# Shaping a nanobody against an integron gene cassette protein

The target is an integron gene cassette protein from Streptomyces, or possibly one domain of it.

Target sequence: MATYLALFDDSSTPCRIEPSALTPVLQDIWADTVIDPTIRSEARGFTWSFQTSCGSAETYLHTDGTCLYIDAALTDAAQIACIFRDCVPGSIEVIFCDQGYNFDLVITPDTTPAELIGKADALP

Its binding site combines strands and loops, with both hydrophobic and acidic surfaces. The binder is a 120-residue nanobody, numbered sequentially rather than by an antibody scheme.

Starting binder: EVQLVESGGGLVQPGGSLTLSCAASGFTFSTAYMAWYRQAPGKKRELVAGIFSNGLTSYDDSVKGRFTISRDNAKNSVYLQMNSLRAEDTAVYYCARGTKGRNGPVEHVWGQGTLVTVSS

Co-folded model of the target and the binder:
């Protein structure tokens, strides 16, 4: 299982994403979404779990609201990352990367999941 | 020239603790992604923990709850606090710097490594 991150830097423009921005969108796409609101660590401030056509997926929001951690297949992770991007003001740069920071990809407000998957698949 | 110098490795008994340090120079530390990797004999180098410039962290599942990565931008240093050490934590630990890739691969620069041996 791979872990991906979608994140932004709030030092220039204060911004914090709340779980309430993400929950209805995730539930609309994956009706079986299970919510765990328990703060389990700084990185795991609020957790969603669900099943996709690619298998189990889990995503969790950092307590500071600036990073979404995504344990899923790339295709699902790209979709989830774009959902996160849509919650963040367009003037703030959002990046998609892996846990080891072996790549980073900019998610613009116009970036689609297919574009993000294609860019990630083209990486060595 | 980018330089990463690890220290703090040594021999420790299971259940013990160590703090690793990495002194960095030759680049703008405050904006860099920093990480600790480790490599056991005969194994591939693997991520232990990473920390972004804004303080966001990530951890390999094998070390969550036991290890803590931190950074001190004033000292150009990154640290790894290792608690509840186990024999399987025995490895050479490497400090790494990731250069922002900007829509592409991120290249890492590595230190020389510091040996941690967990043995009774």
């Amino acid at each position: 299982m791979a872990t991906y991150l979608a994140l932004f830097d709030d030092s220039s423009t204060p911004c914090r994403i709340e779980p309430s921005a993400l929950t209805p969108v995730l539930q609309d796409i994956w009706a079986d979404t299970v919510i765990d609101p328990t703060i389990r660590s700084e990185a795991r401030g609020f957790t969603w779990s669900f099943q996709t056509s690619c298998g189990s997926a889990e995503t969790y929001l950092h307590t500071d609201g600036t990073c979404l951690y995504i344990d899923a297949a790339l295709t699902d992770a790209a979709q989830i990352a774009c959902i996160f991007r849509d919650c963040v003001p367009g003037s703030i740069e959002v990046i998609f990367c892996d846990q080891g920071y072996n790549f980073d990809l900019v998610i613009t407000p116009d970036t689609t999941p297919a574009e993000l998957i294609g860019k990630a698949d083209a990486l060595p | 020239e980018v330089q990463l110098v690890e220290s703090g490795g040594g021999l420790v008994q299971p259940g013990g603790s160590l703090t690793l340090s990495c002194a960095a120079s030759g680049f703008t530390f405050s904006t860099a992604y920093m990480a600790w990797y480790r490599q056991a004999p005969g194994k591939k180098r693997e991520l232990v923990a990473g920390i972004f410039s804004n303080g966001l962290t990530s951890y390999d599942d094998s070390v969550k709850g036991r290890f803590t990565i931190s950074r001190d931008n004033a000292k150009n240093s990154v640290y790894l606090q290792m608690n509840s050490l186990r024999a399987e934590d025995t490895a050479v630990y490497y400090c790494a710097r990731g250069t922002k890739g900007r829509n592409g691969p991120v290249e890492h620069v590595w230190g020389q490594g510091t040996l941690v041996t967990v043995s009774s």

The binder's CDR2 loop covers target L5, L7, H62, C67 and C97. Its CDR1 and framework meet the target loop around Q99, G100 and Y101, while CDR3 follows the strand containing target D104 and reaches target E93. All structures and binding effects here are computed rather than measured.

## 1. S58A/K100R

Does S58A/K100R impair the starting design's binding? No, predicted binding improves, and both substitutions carry forward. Binder K100 forms a salt bridge with target E93, whereas arginine, with its broader charged group, bridges E93 and D104 and rests against I95 and D104. Binder A58 gives up serine's hydrogen bond to the target Q99 backbone but still touches that residue. Arginine plausibly drives the gain, though this round cannot separate the substitutions.

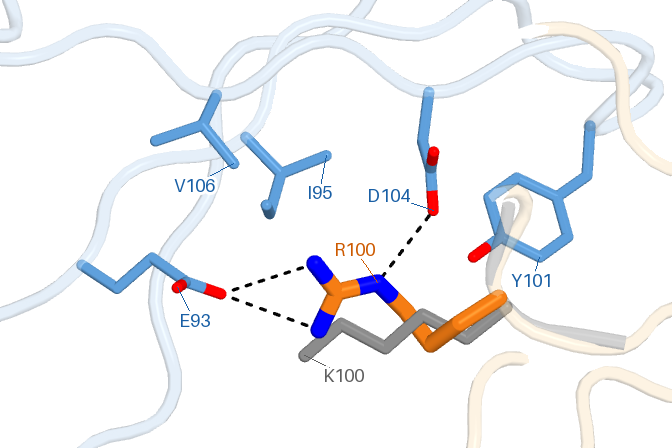
K100R is shown with the old side chain gray, the new one orange, and target residues including E93, I95 and D104 blue. Each close-up shows one of several predicted models, with close polar atoms joined by dashes; only those that persist from model to model count as bonds in the text.

## 2. F52V/A58Q

How does F52V/A58Q look for binding? Very poor: predicted binding falls sharply, and no reliable pose emerges. Binder F52 normally nestles among target L5, L7, C97 and Y101, a space valine is probably too small to fill. Glutamine at binder position 58 might also crowd target Q99, so either change could be responsible.

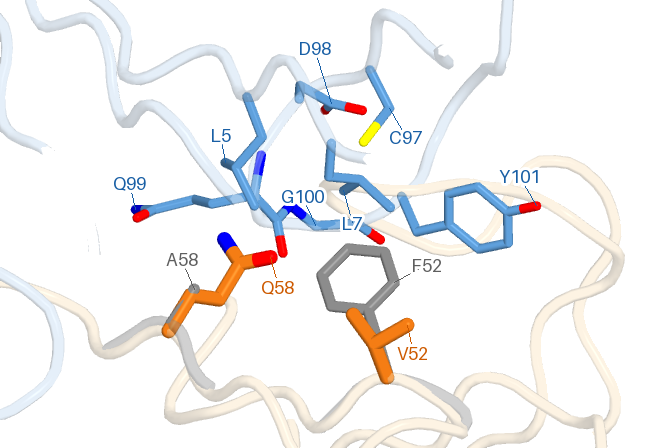
F52V/A58Q is laid onto the earlier pose beside target L5, L7, C97, Q99 and Y101.

## 3. T57Y

Where does T57Y stand relative to the best design so far? Behind it in predicted binding. The tyrosine keeps threonine's backbone hydrogen bond to target Y69 and adds contact with target E42 and A43. Elsewhere, binder Y59 gains a hydrogen bond to target Q99 while binder Y33 loses its own. These mixed changes do not clearly explain the decline.

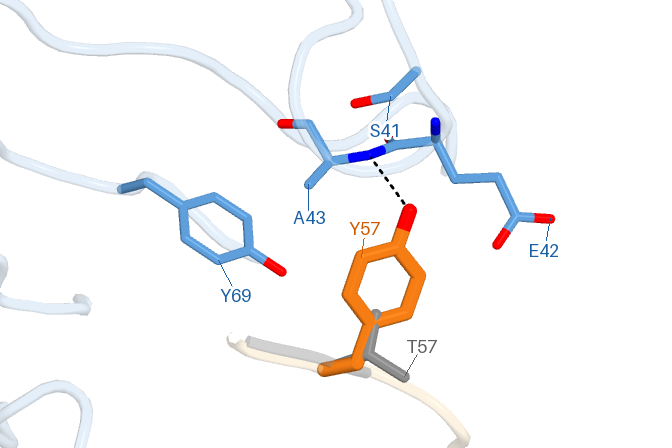
T57Y appears beside target S41, E42, A43 and Y69.

## 4. L56I

Would you keep L56I or drop it? Keep it; predicted binding improves, making this the best design so far. Leucine touches target H62 and C67, and isoleucine also reaches L7, suggesting that branching nearer the backbone fits this patch better. Binder N54 gains a hydrogen bond to the target F8 backbone. The exchange between binder Y33 and Y59 recurs, so it probably does not account for round 3.

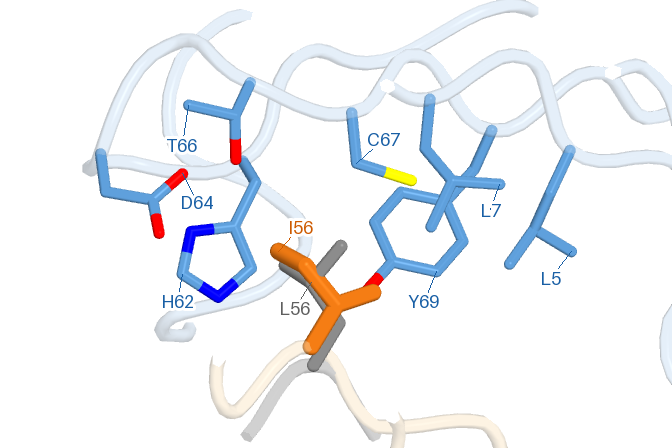
L56I is shown among target L5, L7, H62 and C67.

## 5. Y33Q

Is the Y33Q version a better binder than the best design so far? No, it is predicted to be poorer. In CDR1, tyrosine and glutamine both lie against target Y101, so the contact alone gives no explanation. An aromatic ring may simply offer a better packing surface than a flexible amide.

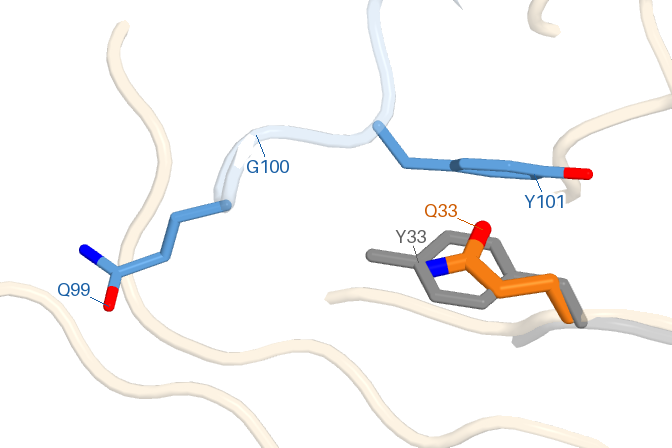
Y33Q appears beside target Q99, G100 and Y101.

## 6. I56Y/Y59L

Is binding preserved, improved or reduced following I56Y/Y59L? Greatly reduced, by prediction. Binder Y56 trades contact with target L7 for hydrogen bonds to D64 and T66, while binder L59 loses the backbone hydrogen bond to target Q99. Binder F52 also leaves target L7, and binder N54 releases target F8. The bulky ring may unsettle CDR2, though Y59L could share the blame.

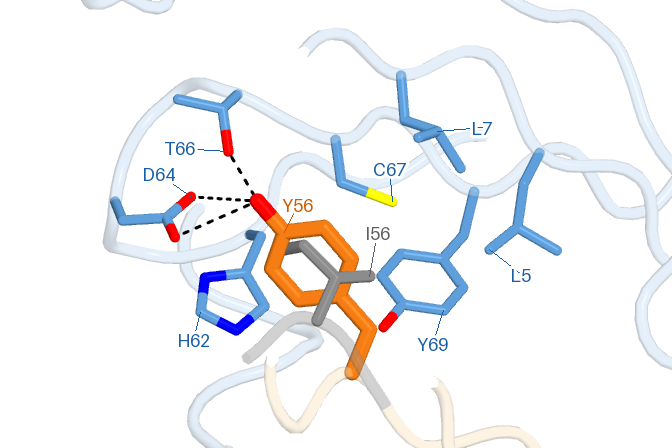
I56Y is shown with target L7, H62, D64, T66 and C67.

## 7. N54D/R100L

Does N54D/R100L impair binding? Yes, predicted binding is severely impaired, and the binder cannot be placed with confidence. Leucine cannot reproduce binder R100's salt bridges to target E93 and D104. Aspartate lacks the amide donor that binder N54 probably offers the target F8 backbone. Either loss could matter.

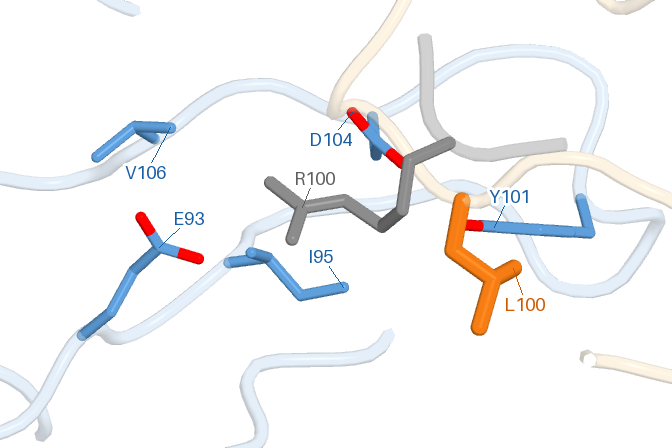
R100L is laid onto the earlier pose near target E93, I95 and D104.

## 8. P105E/V106T

How does P105E/V106T look for binding? Promising: predicted binding improves, and both CDR3 substitutions join the best design so far. Threonine resembles valine in shape but carries a hydroxyl. It stays against target Y101, N102 and F103 and hydrogen-bonds to the backbones of Y101 and N102, where valine bonds to N102 only through its own backbone.

Binder E105 merely grazes target L123 and P124, which proline rests against. Binder Y33 and H108 gain hydrogen bonds to the target loop, while binder Y59, G101 and R102 lose backbone bonds. The hydroxyl is an attractive explanation, but V106T is not tested alone.

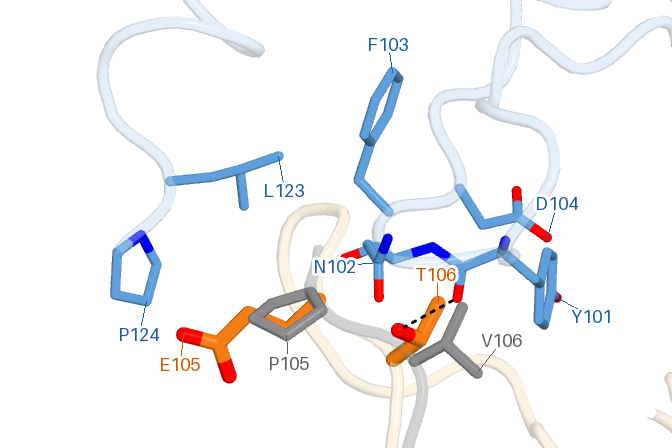
P105E/V106T appears with target Y101, N102, F103, L123 and P124.

## 9. Y33E/I56Y

Where does Y33E/I56Y stand against the best design so far? Far behind in predicted binding, with no dependable pose. Binder Y33 covers target G100 and Y101 and bonds to the Q99 backbone, roles glutamate seems ill suited to fill. Tyrosine also replaces binder I56 beside target L7. Both variants containing I56Y fare badly, but each includes another substitution.

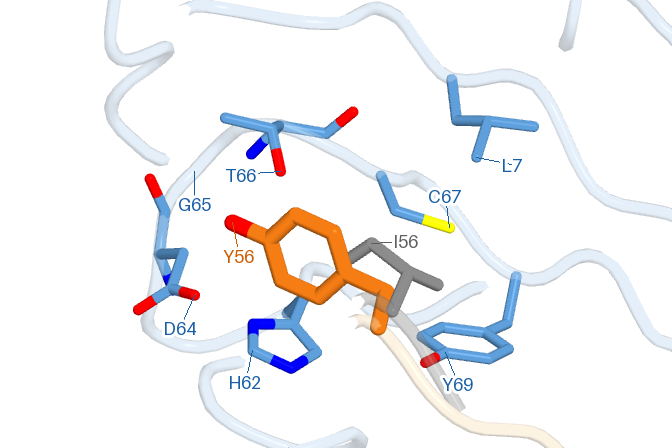
I56Y is laid onto the earlier pose near target L7, H62, D64 and C67.

## 10. H108L

Would you keep H108L or drop it? Drop it; predicted binding suffers. In CDR3, H108 hydrogen-bonds to the target G100 backbone. Leucine's side chain cannot do this and finds no lasting contact. Binder Y33 and L47 also lose interactions with target Q99, suggesting that histidine helps seat the binder on this loop.

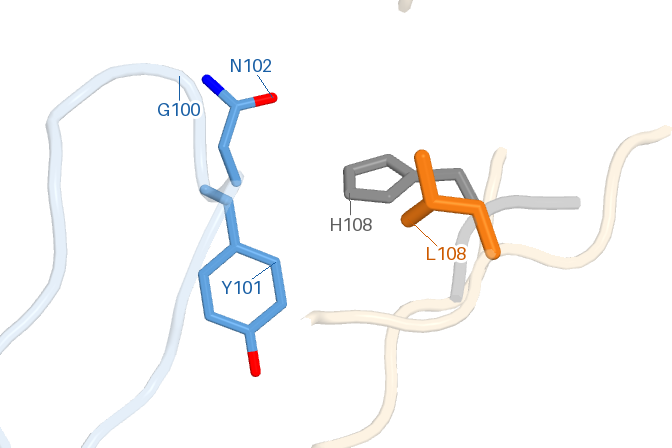
H108L is shown beside target G100, Y101 and N102.

## 11. T57Y/R100Y

Is T57Y/R100Y a better binder than the best design so far? No, it is predicted to be much poorer. Binder Y100 still touches target D104, but the salt bridges are gone, and new backbone bonds from neighbouring CDR3 residues do not compensate. Binder Y57 again reaches target E42 and A43. Its milder setback in round 3 suggests that losing arginine adds to the damage.

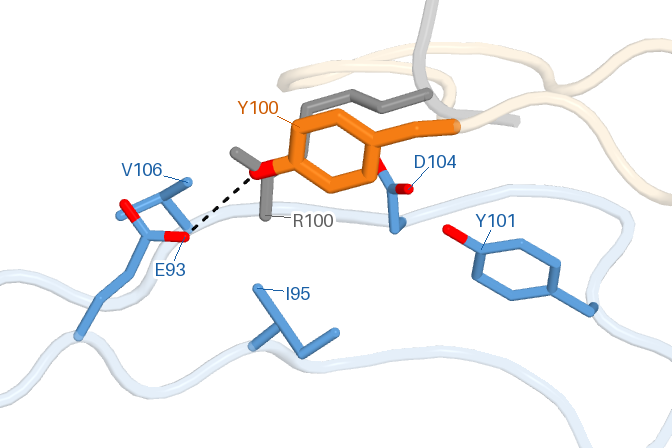
R100Y appears near target E93, I95, Y101 and D104.

## 12. T99D/R100F

Is binding preserved, improved or reduced following T99D/R100F? Sharply reduced in the prediction, which leaves the pose uncertain. Binder T99 only brushes target Y101, whereas binder R100 pairs with target E93 and D104. Removing a positive charge and adding a negative one probably makes CDR3 a poor match for these acids.

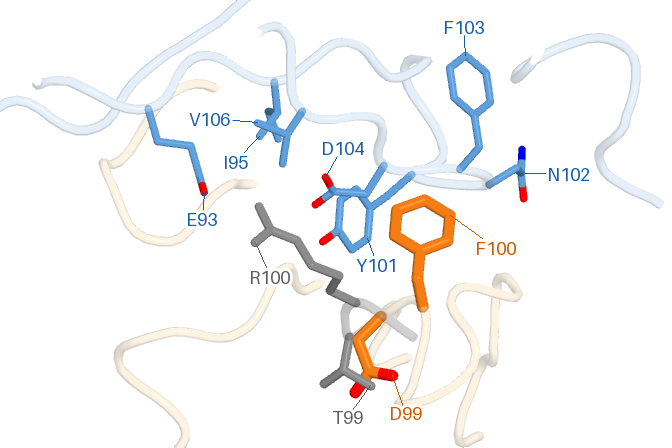
T99D/R100F is laid onto the earlier pose beside target E93, Y101 and D104.

## 13. R100F

Does R100F alone impair binding? Yes, predicted binding drops steeply. Phenylalanine loses the salt bridges and scarcely meets target Y101 and D104. Binder G101, R102 and N103 gain backbone hydrogen bonds to target D104 without rescuing the design. This round isolates binder position 100 and suggests that bulk cannot stand in for charge.

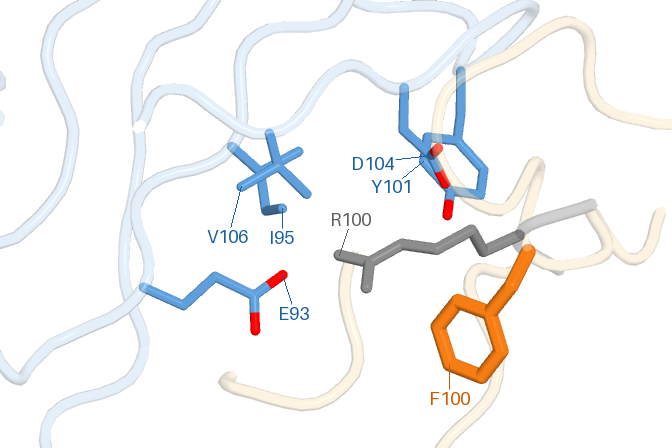
R100F is shown with target E93, I95, Y101 and D104.

## 14. A58R/R100L

How does A58R/R100L look for binding? Very poor; predicted binding deteriorates greatly, and no trustworthy pose is found. Leucine again removes the charge facing target E93 and D104. The new arginine replaces a small CDR2 residue against target Q99, where it is unlikely to restore that pairing and may cause crowding.

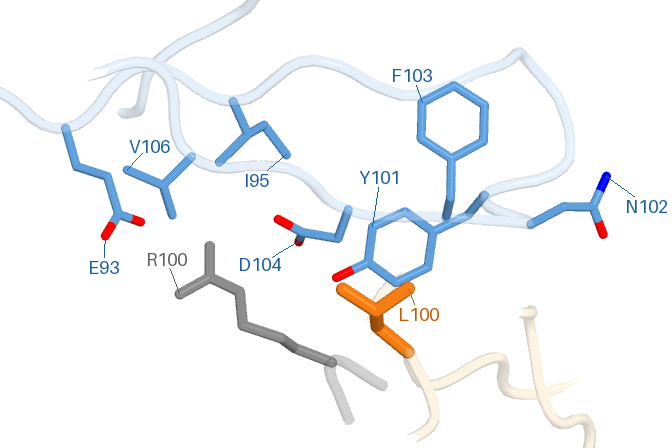
R100L is laid onto the earlier pose among target E93, I95, Y101 and D104.

## 15. G98F/T99V

Where does G98F/T99V stand relative to the best design so far? Far behind in predicted binding. Both original CDR3 residues only skim target Y101. Binder F98 now presses against it and V99 has no stable partner, while the pose shifts and binder Y33 and L47 lose contact with target G100. The ring may push the binder aside, although valine's share is unknown.

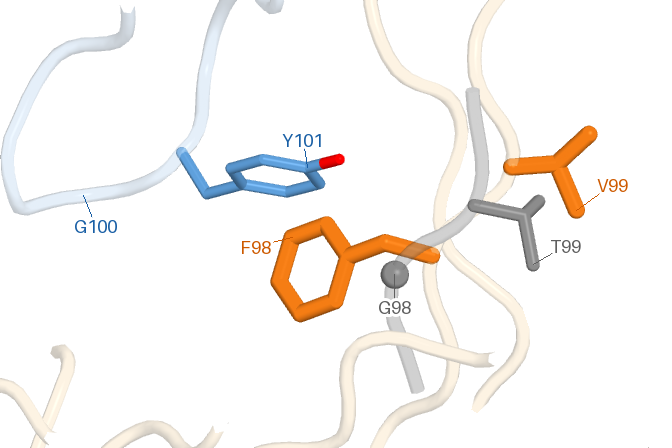
G98F/T99V appears beside target G100 and Y101.

## 16. F52R

Would you keep F52R or drop it? Drop it; predicted binding suffers badly. Phenylalanine's packing against target L5, L7, C97 and Y101 disappears, and the binder moves, leaving arginine only glancing contact with target Y101, N102 and P124. This largely hydrophobic patch probably cannot accommodate a buried charge.

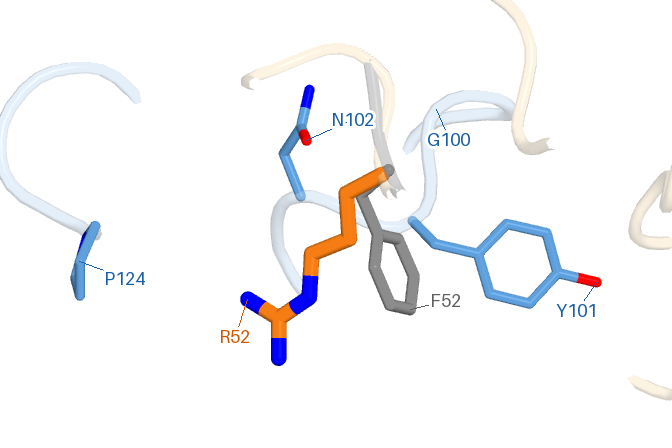
F52R is shown with the old binder laid onto the new pose, near target G100, Y101, N102 and P124.

## 17. R100F/E105P

Is R100F/E105P a better binder than the best design so far? No, its predicted binding is far poorer. The restored proline settles against target L123, but binder F100 trades the salt bridges for contact with target Y101. Binder R102 picks up target E93, yet binder I56 leaves target L7 and binder T106 leaves target N102. Given round 13, R100F is probably enough to explain the decline.

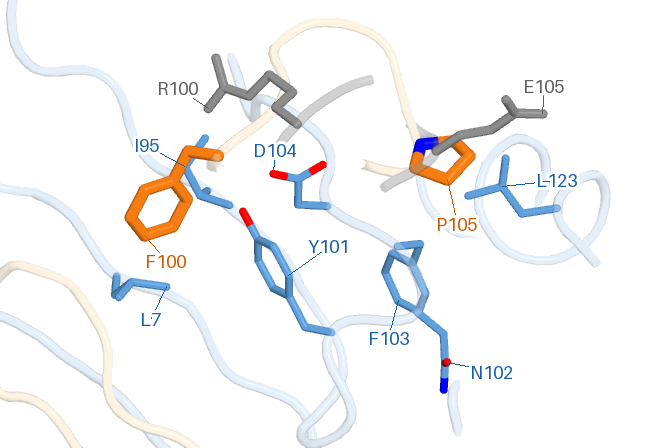
R100F/E105P appears with target Y101, N102, D104 and L123.

## What this target wants from a binder

The overall best design comes from round 8 and carries L56I/S58A/K100R/P105E/V106T. Its predicted binding is far better than the starting design's, and its interface is modelled with confidence.

Final binder: EVQLVESGGGLVQPGGSLTLSCAASGFTFSTAYMAWYRQAPGKKRELVAGIFSNGITAYDDSVKGRFTISRDNAKNSVYLQMNSLRAEDTAVYYCARGTRGRNGETEHVWGQGTLVTVSS

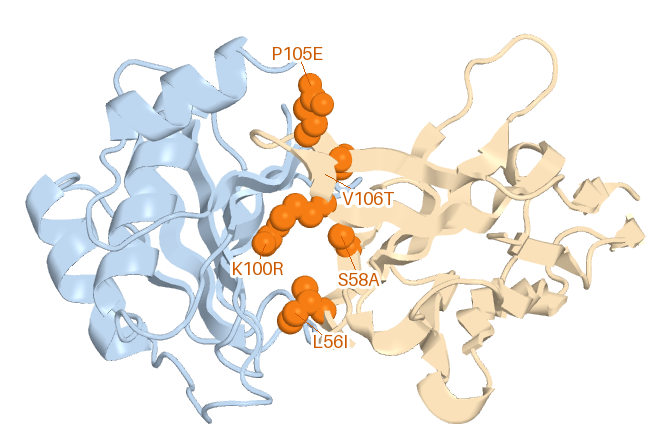
The whole final complex shows the target in pale blue, the binder in pale orange, and side chains that differ from the start as orange spheres.

The predictions favor arginine at binder position 100, facing target E93 and D104. Every variant with a hydrophobic or aromatic replacement there fares far worse. In CDR2, they favor aromatic F52 and compact, branched I56 over the hydrophobic patch around target L7.

Along the target loop from Q99 to N102, they favor side chains that can hydrogen-bond to exposed backbone: binder Y33, which also supplies a ring, H108 and probably T106. Binder A58, E105 and T106 all arrive in paired substitutions, so their individual value remains uncertain.

The predictions argue against charge at binder position 52 and tyrosine at 57. More tentatively, they disfavor a small residue at 52, acids at 33, 54 or 99, and bulky residues at 56, 58 or 98. Extra contacts at the edges appear to be worth less than a close hydrophobic fit, matched charges and a well-seated loop.